Engineer: The target is reactive intermediate/imine deaminase: MVNVYEHPNISRAMKEPITLDGMKVFGPYTPGVKAGNQFWLSGQISIDQGDDIVSQTKGALAKIDALLDAGGFRKEDICFAQVLLDTIDDYAAMNTVYGAWVEDMEVRPARAAFEAGALPKGALVEIVVQGVQS

The starting binder is a nanobody: QVQLQESGGGLVQAGGSLRLSCAASGSTSSIFIVGWYRQAPGKLRELVAAIARDGKTTYADSVKGRFTISRDNAKNTVYLQMNSLKAEDTAVYYCNALGTRSGRLVDYWGQGTQVTVSS

How does it sit?

Analyst: All structures and outcomes here are model predictions rather than experimental findings. Numbering runs sequentially along each chain, not by an antibody scheme.

The nanobody covers a mostly helical patch. In CDR1, Phe32 meets target Ala100 and Glu103, and Ile33 meets target Thr96 and Val97. CDR3 lays Leu98 and Leu105 against the helices, forms salt bridges through Arg104 and Asp107, and hydrogen-bonds to target Lys75 through the Gly103 backbone. From the framework, Tyr37 hydrogen-bonds to target Ser55 and Leu47 touches target Asp52.

Engineer: The first step mutates the binder's Arg104, which lies against target Asp65 and forms a salt bridge with Asp69. What does Arg104Gln do?

Analyst: It brings a large predicted loss. Glutamine only grazes target Asp65 and the bridge is gone, suggesting that this acidic patch needs a positive partner.

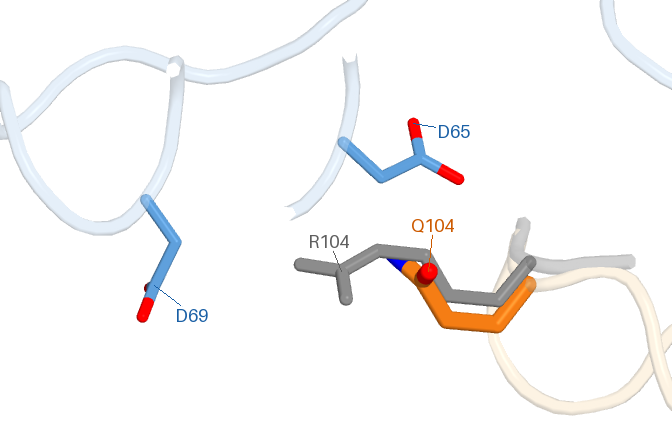
Arg104Gln beside target Asp65 and Asp69, with the old side chain gray, the new one orange and target residues blue. Each close-up shows one of several predicted models, with close polar atoms joined by dashes; the description keeps to bonds found in a majority of the models.

Engineer: Binder Leu105 rests against target Leu61, Ala100 and Trp101. What about Leu105Thr?

Analyst: It is predicted to bind far worse. The pose shifts, with threonine touching target Ala62 and hydrogen-bonding to Asp65 and Trp101, while the bond to target Lys75 disappears. The new polar contacts apparently cannot replace hydrophobic burial.

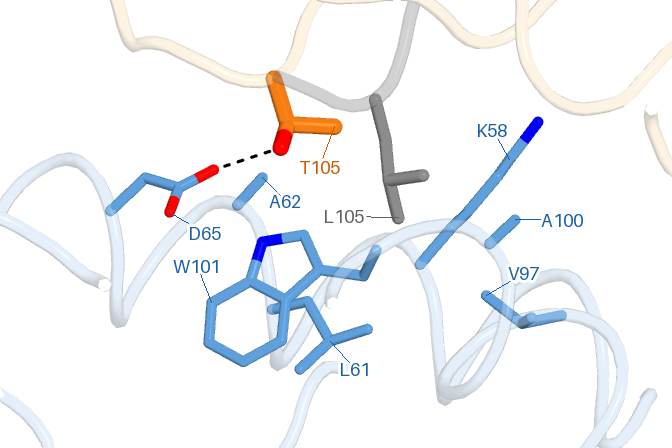
Leu105Thr among target residues including Leu61, Ala62, Asp65, Ala100 and Trp101.

Engineer: And Asp107Ile, where the aspartate pairs with target Lys58?

Analyst: The predicted loss is large. Isoleucine still touches that lysine but cannot form a salt bridge, so the charge probably matters.

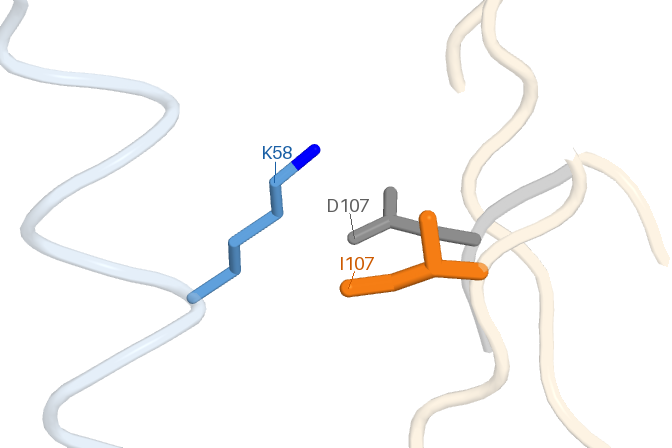
Asp107Ile beside target Lys58.

Engineer: Next come Ile33Val and Arg53Asn together. Ile33 contacts target Thr96 and Val97, while Arg53, in CDR2, brushes target Glu103.

Analyst: The pair is predicted to diminish binding. The smaller valine keeps only target Thr96, and asparagine finds no stable partner. Either mutation could be responsible.

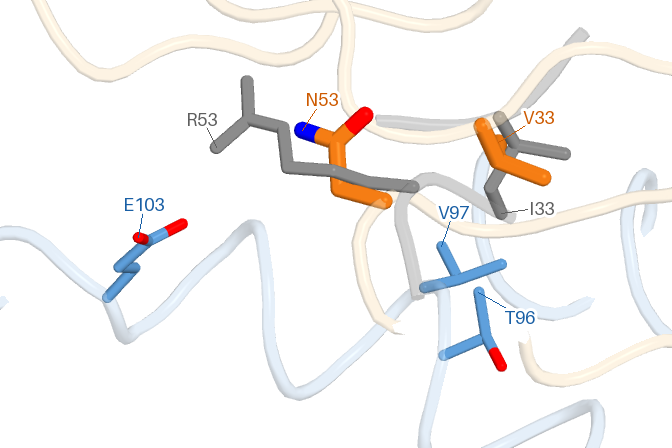
Ile33Val and Arg53Asn with target Thr96, Val97 and Glu103.

Engineer: What happens with Asp107Glu, again at the salt bridge to target Lys58?

Analyst: It gives a predicted gain and becomes the running best. The bridge remains, binder Phe32 trades target Glu103 for Thr96 and Val97, and binder Ile33 reaches target Val54. The longer acid may preserve the charge pair while letting CDR1 settle differently.

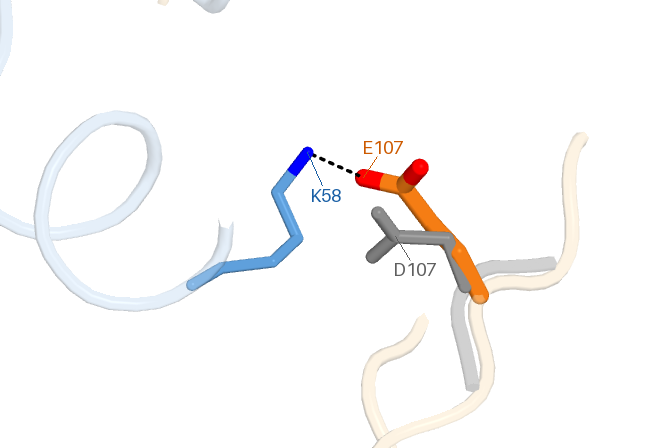
Asp107Glu beside target Lys58.

Engineer: On that design, CDR3's Thr100 touches target Ala100. How does Thr100Leu fare?

Analyst: It is predicted to bind worse. Leucine contacts target Asp104 instead, and the newly acquired CDR1 contacts vanish, though others form. The extra bulk may disturb how this design sits.

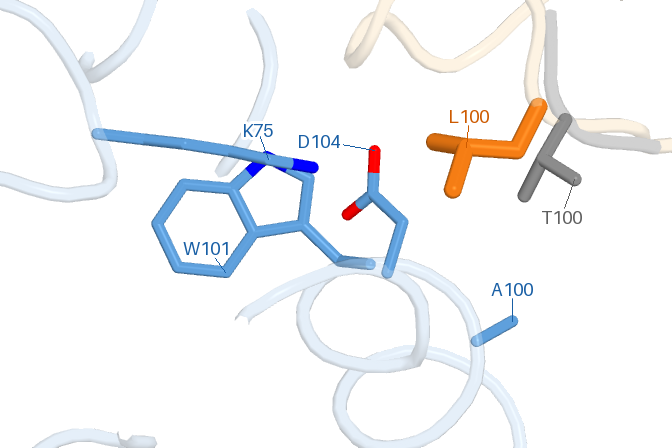
Thr100Leu with target Lys75, Ala100, Trp101 and Asp104.

Engineer: Binder Leu105 now touches target Lys58, Leu61 and Trp101. What does Leu105Ile do?

Analyst: It is predicted to boost binding, and joins Asp107Glu in the running best. Isoleucine keeps target Lys58 and Trp101 but drops Leu61. Its hydrophobic shape may fit better, although the contacts alone do not explain the gain.

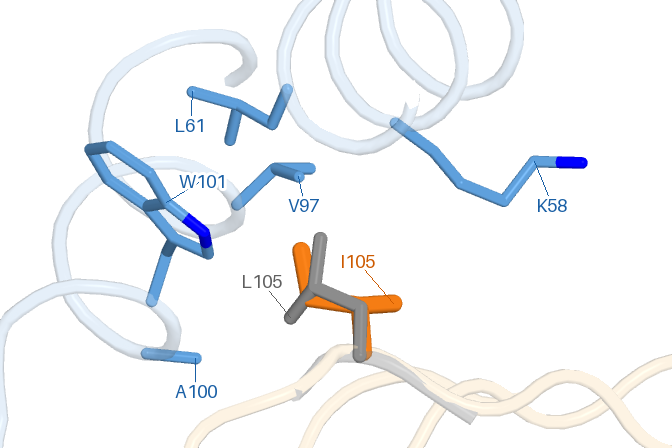
Leu105Ile among target residues including Lys58, Leu61 and Trp101.

Engineer: Binder Arg104 now bridges to both target Asp65 and Asp69. What about Arg104His?

Analyst: That is a predicted loss. Histidine hydrogen-bonds to target Asp65 but makes neither salt bridge, probably because it is shorter and mostly uncharged.

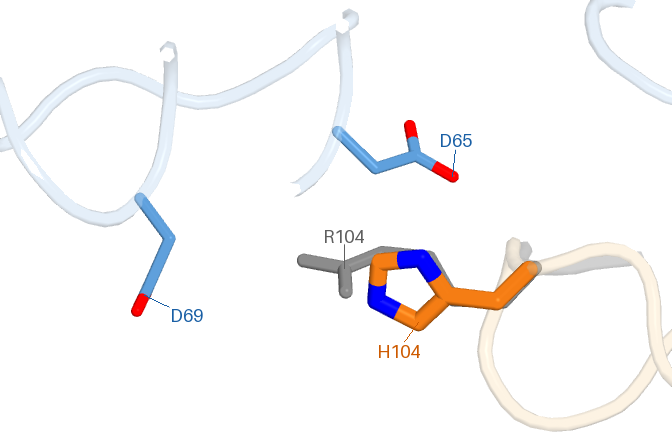
Arg104His beside target Asp65 and Asp69.

Engineer: How does Thr100Leu fare with Ile105 in place? The threonine still touches target Ala100.

Analyst: Predicted binding is about the same, so the running best stands. This time leucine keeps that alanine contact and seems to add little.

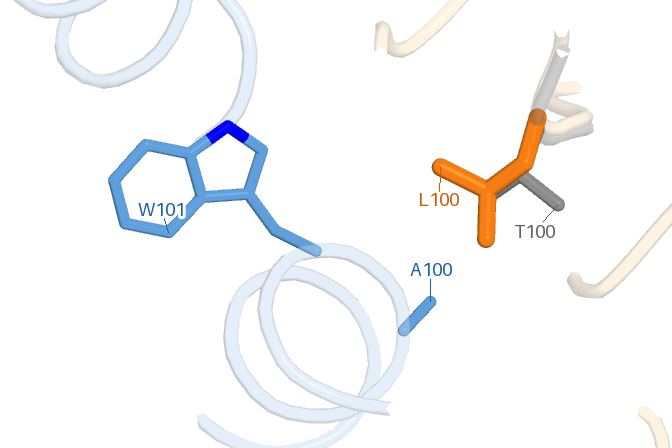
Thr100Leu with target Ala100 and Trp101.

Engineer: The next step combines Arg53Tyr and Arg104His. Here Arg53 forms a salt bridge with target Glu103, and Arg104 with target Asp65 and Asp69.

Analyst: Together they are predicted to diminish binding sharply. Tyrosine merely skims target Thr96, histidine hydrogen-bonds to target Asp65, and those bridges are lost. Arg104His alone costs less on the same design, so replacing Arg53 probably adds to the damage.

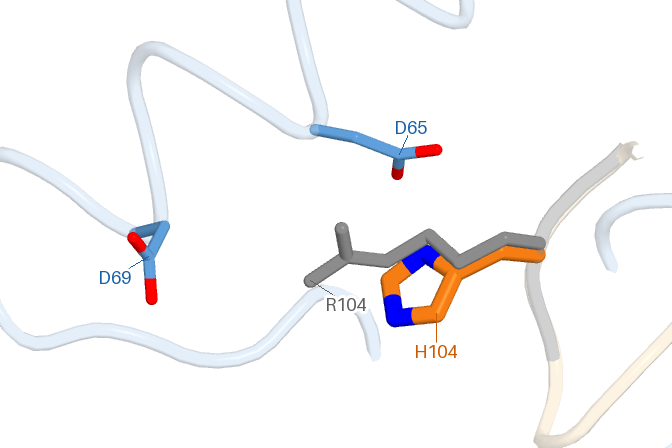
Arg104His, from the paired mutations, with target Asp65 and Asp69.

Engineer: Binder Phe32 lies across target Thr96, Val97 and Ala100. What follows from Phe32Leu?

Analyst: A large predicted loss. The binder cannot be placed reliably, so its new contacts are unknown. The broad aromatic ring may help seat it.

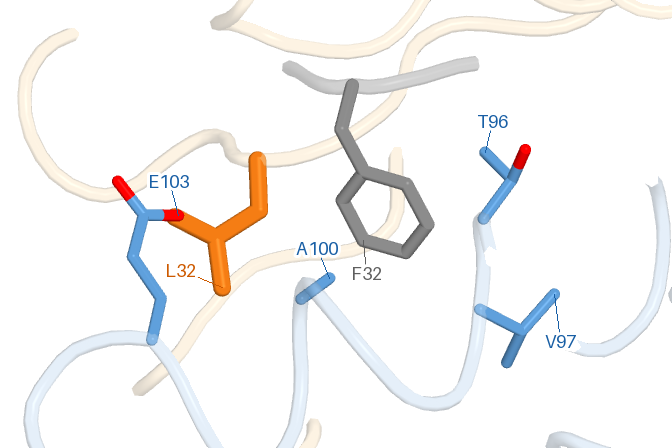
Phe32Leu with target Thr96, Val97, Ala100 and Glu103.

Engineer: And Leu98Val, where the leucine leans on target Lys58?

Analyst: This design is predicted to bind far worse, and its placement is also uncertain. Valine may be too short to reach the lysine's hydrocarbon stem, but there are no dependable contacts to confirm that.

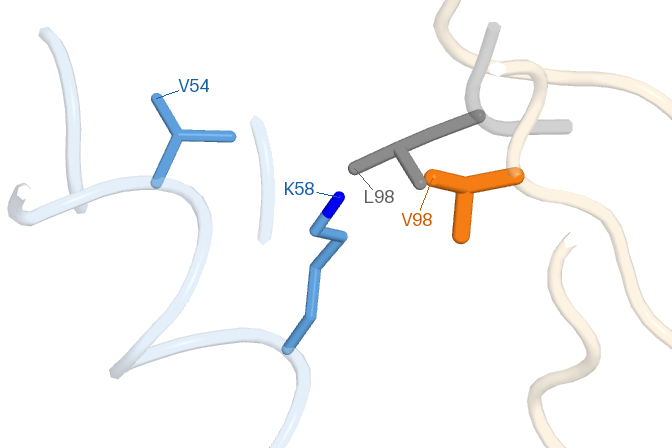
Leu98Val with target Val54 and Lys58.

Engineer: What does Phe32Ile do where the ring meets target Thr96, Val97 and Ala100?

Analyst: It is predicted to diminish binding greatly. Isoleucine retains only the alanine contact, suggesting that hydrophobicity without the ring's reach is insufficient.

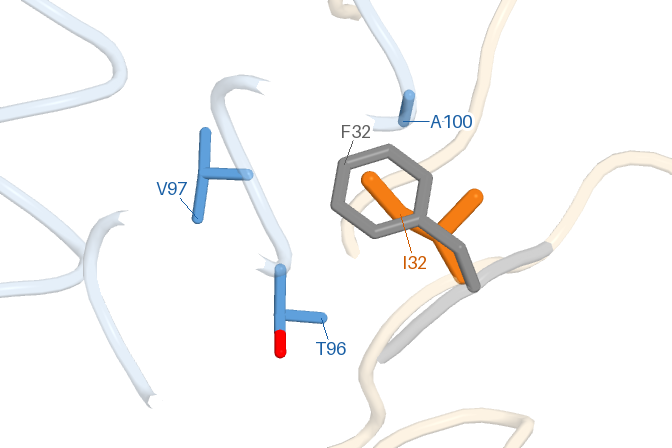
Phe32Ile with target Thr96, Val97 and Ala100.

Engineer: Now Ile33Leu comes with Thr58Ile. Ile33 touches target Val54 and Thr96, and CDR2's Thr58 just grazes target Ala93.

Analyst: The pair is predicted to bind better, and both enter the running best. Leu33 keeps target Val54, Ile58 rests against target Ala93, and binder Tyr37 settles against target Asp52. Binder Glu46 also no longer sits close to the like-charged target Asp51. Better hydrophobic contact and less repulsion may contribute, but neither mutation can be credited alone.

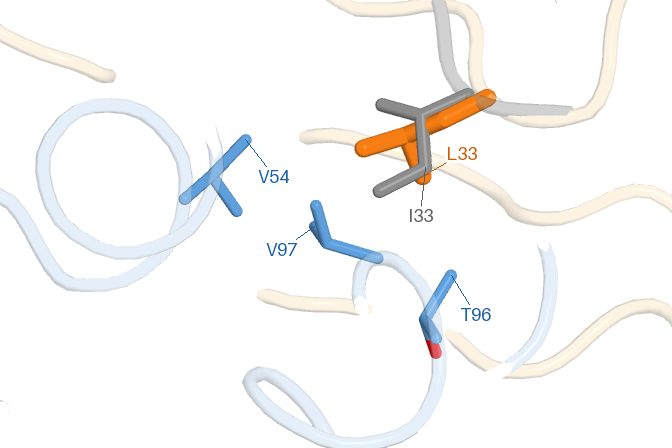
Ile33Leu, from the paired mutations, with target Val54, Thr96 and Val97.

Engineer: What about Phe32Pro with Arg104Phe? Phe32 still covers target Thr96, Val97 and Ala100, and Arg104 bridges to target Asp65 and Asp69.

Analyst: The result is a large predicted loss. The pose shifts, proline touches only target Ala100, and the new phenylalanine meets both aspartates without salt bridges. Both mutations plausibly hurt, though this step cannot separate them.

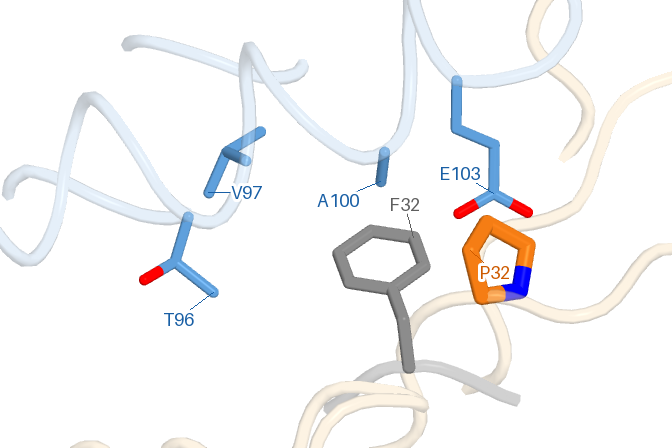
Phe32Pro, from the paired mutations, with target Thr96, Val97, Ala100 and Glu103.

Engineer: And Phe32Leu alone on this running best, starting from those same ring contacts?

Analyst: It is predicted to bind far worse. Leucine keeps only target Ala100 and the binder shifts, separating its Leu33 from target Val54 and its Tyr37 from target Asp52. The ring seems to support contacts beyond its own.

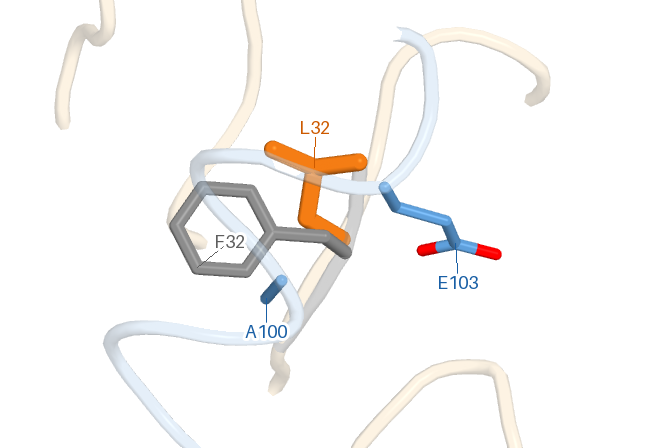
Phe32Leu with target Ala100 and Glu103, the old binder laid onto the new pose.

Engineer: How does Phe32Tyr fare on that patch of target Thr96, Val97 and Ala100?

Analyst: It gives a predicted loss, milder than with the other replacements here. Tyrosine keeps those contacts, and binder Ile105 gains target Leu61, so contacts do not explain it. Partly burying the hydroxyl may carry a cost.

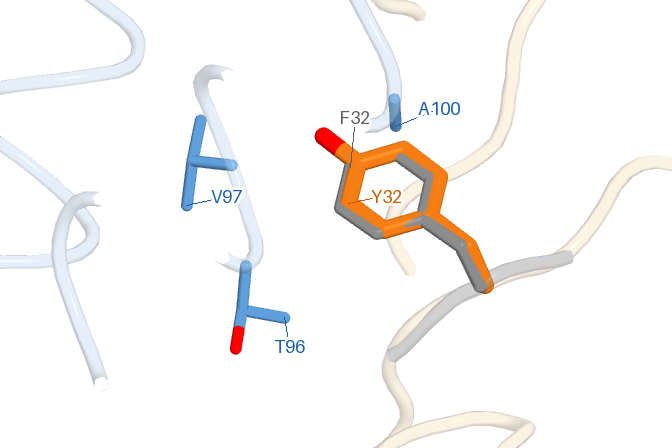
Phe32Tyr with target Thr96, Val97 and Ala100.

Engineer: What does Thr100Leu do on this running best, where threonine again touches target Ala100?

Analyst: Predicted binding is essentially unchanged, and threonine stays. Leucine makes the same contact, so its bulk appears to offer nothing.

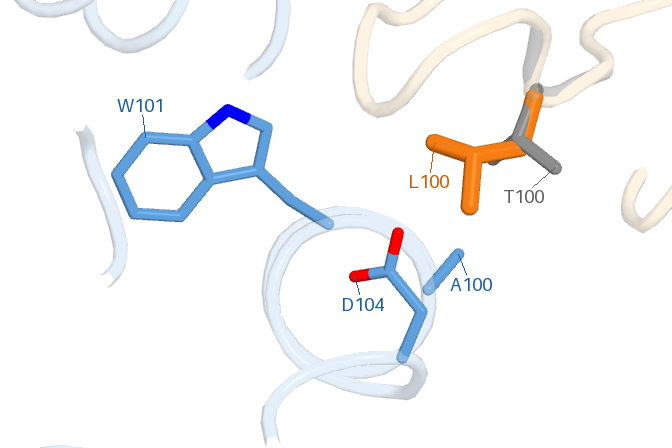
Thr100Leu with target Ala100, Trp101 and Asp104.

Engineer: Which design is best overall?

Analyst: The one carrying Ile33Leu, Thr58Ile, Leu105Ile and Asp107Glu. It is predicted to bind far better than the start, with a confidently modelled interface: QVQLQESGGGLVQAGGSLRLSCAASGSTSSIFLVGWYRQAPGKLRELVAAIARDGKTIYADSVKGRFTISRDNAKNTVYLQMNSLKAEDTAVYYCNALGTRSGRIVEYWGQGTQVTVSS

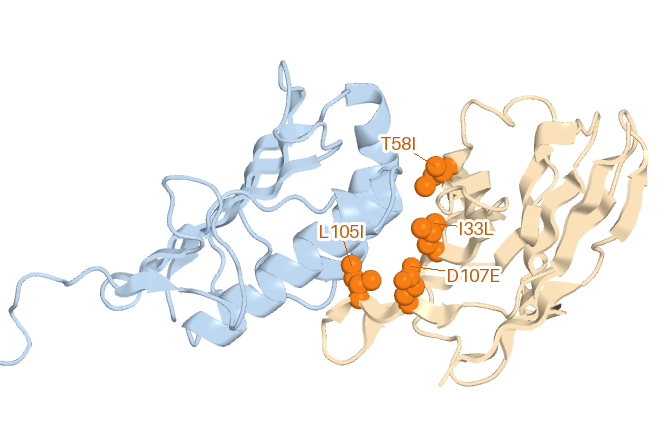
The final complex, with the target pale blue, the binder pale orange and side chains that differ from the start as orange spheres.

Engineer: So what does this target want from a binder?

Analyst: The predictions favor hydrophobic contact with its helices, supported by matched charges. On the binder, that means phenylalanine at 32 across target Thr96, Val97 and Ala100, leucine at 98 against target Lys58, and isoleucine at 105 against target Lys58 and Trp101. Binder position 104 favors arginine for target Asp65 and Asp69, and 107 favors an acid, preferably glutamate, for target Lys58. Binder Leu33 and Ile58 are favored as a pair, and Arg53 is probably worth keeping.

The predictions argue against removing those charges, replacing the binder's Phe32 even with tyrosine, shortening Leu98 to valine, or putting polar threonine at 105. Leucine at binder position 100 is neutral at best.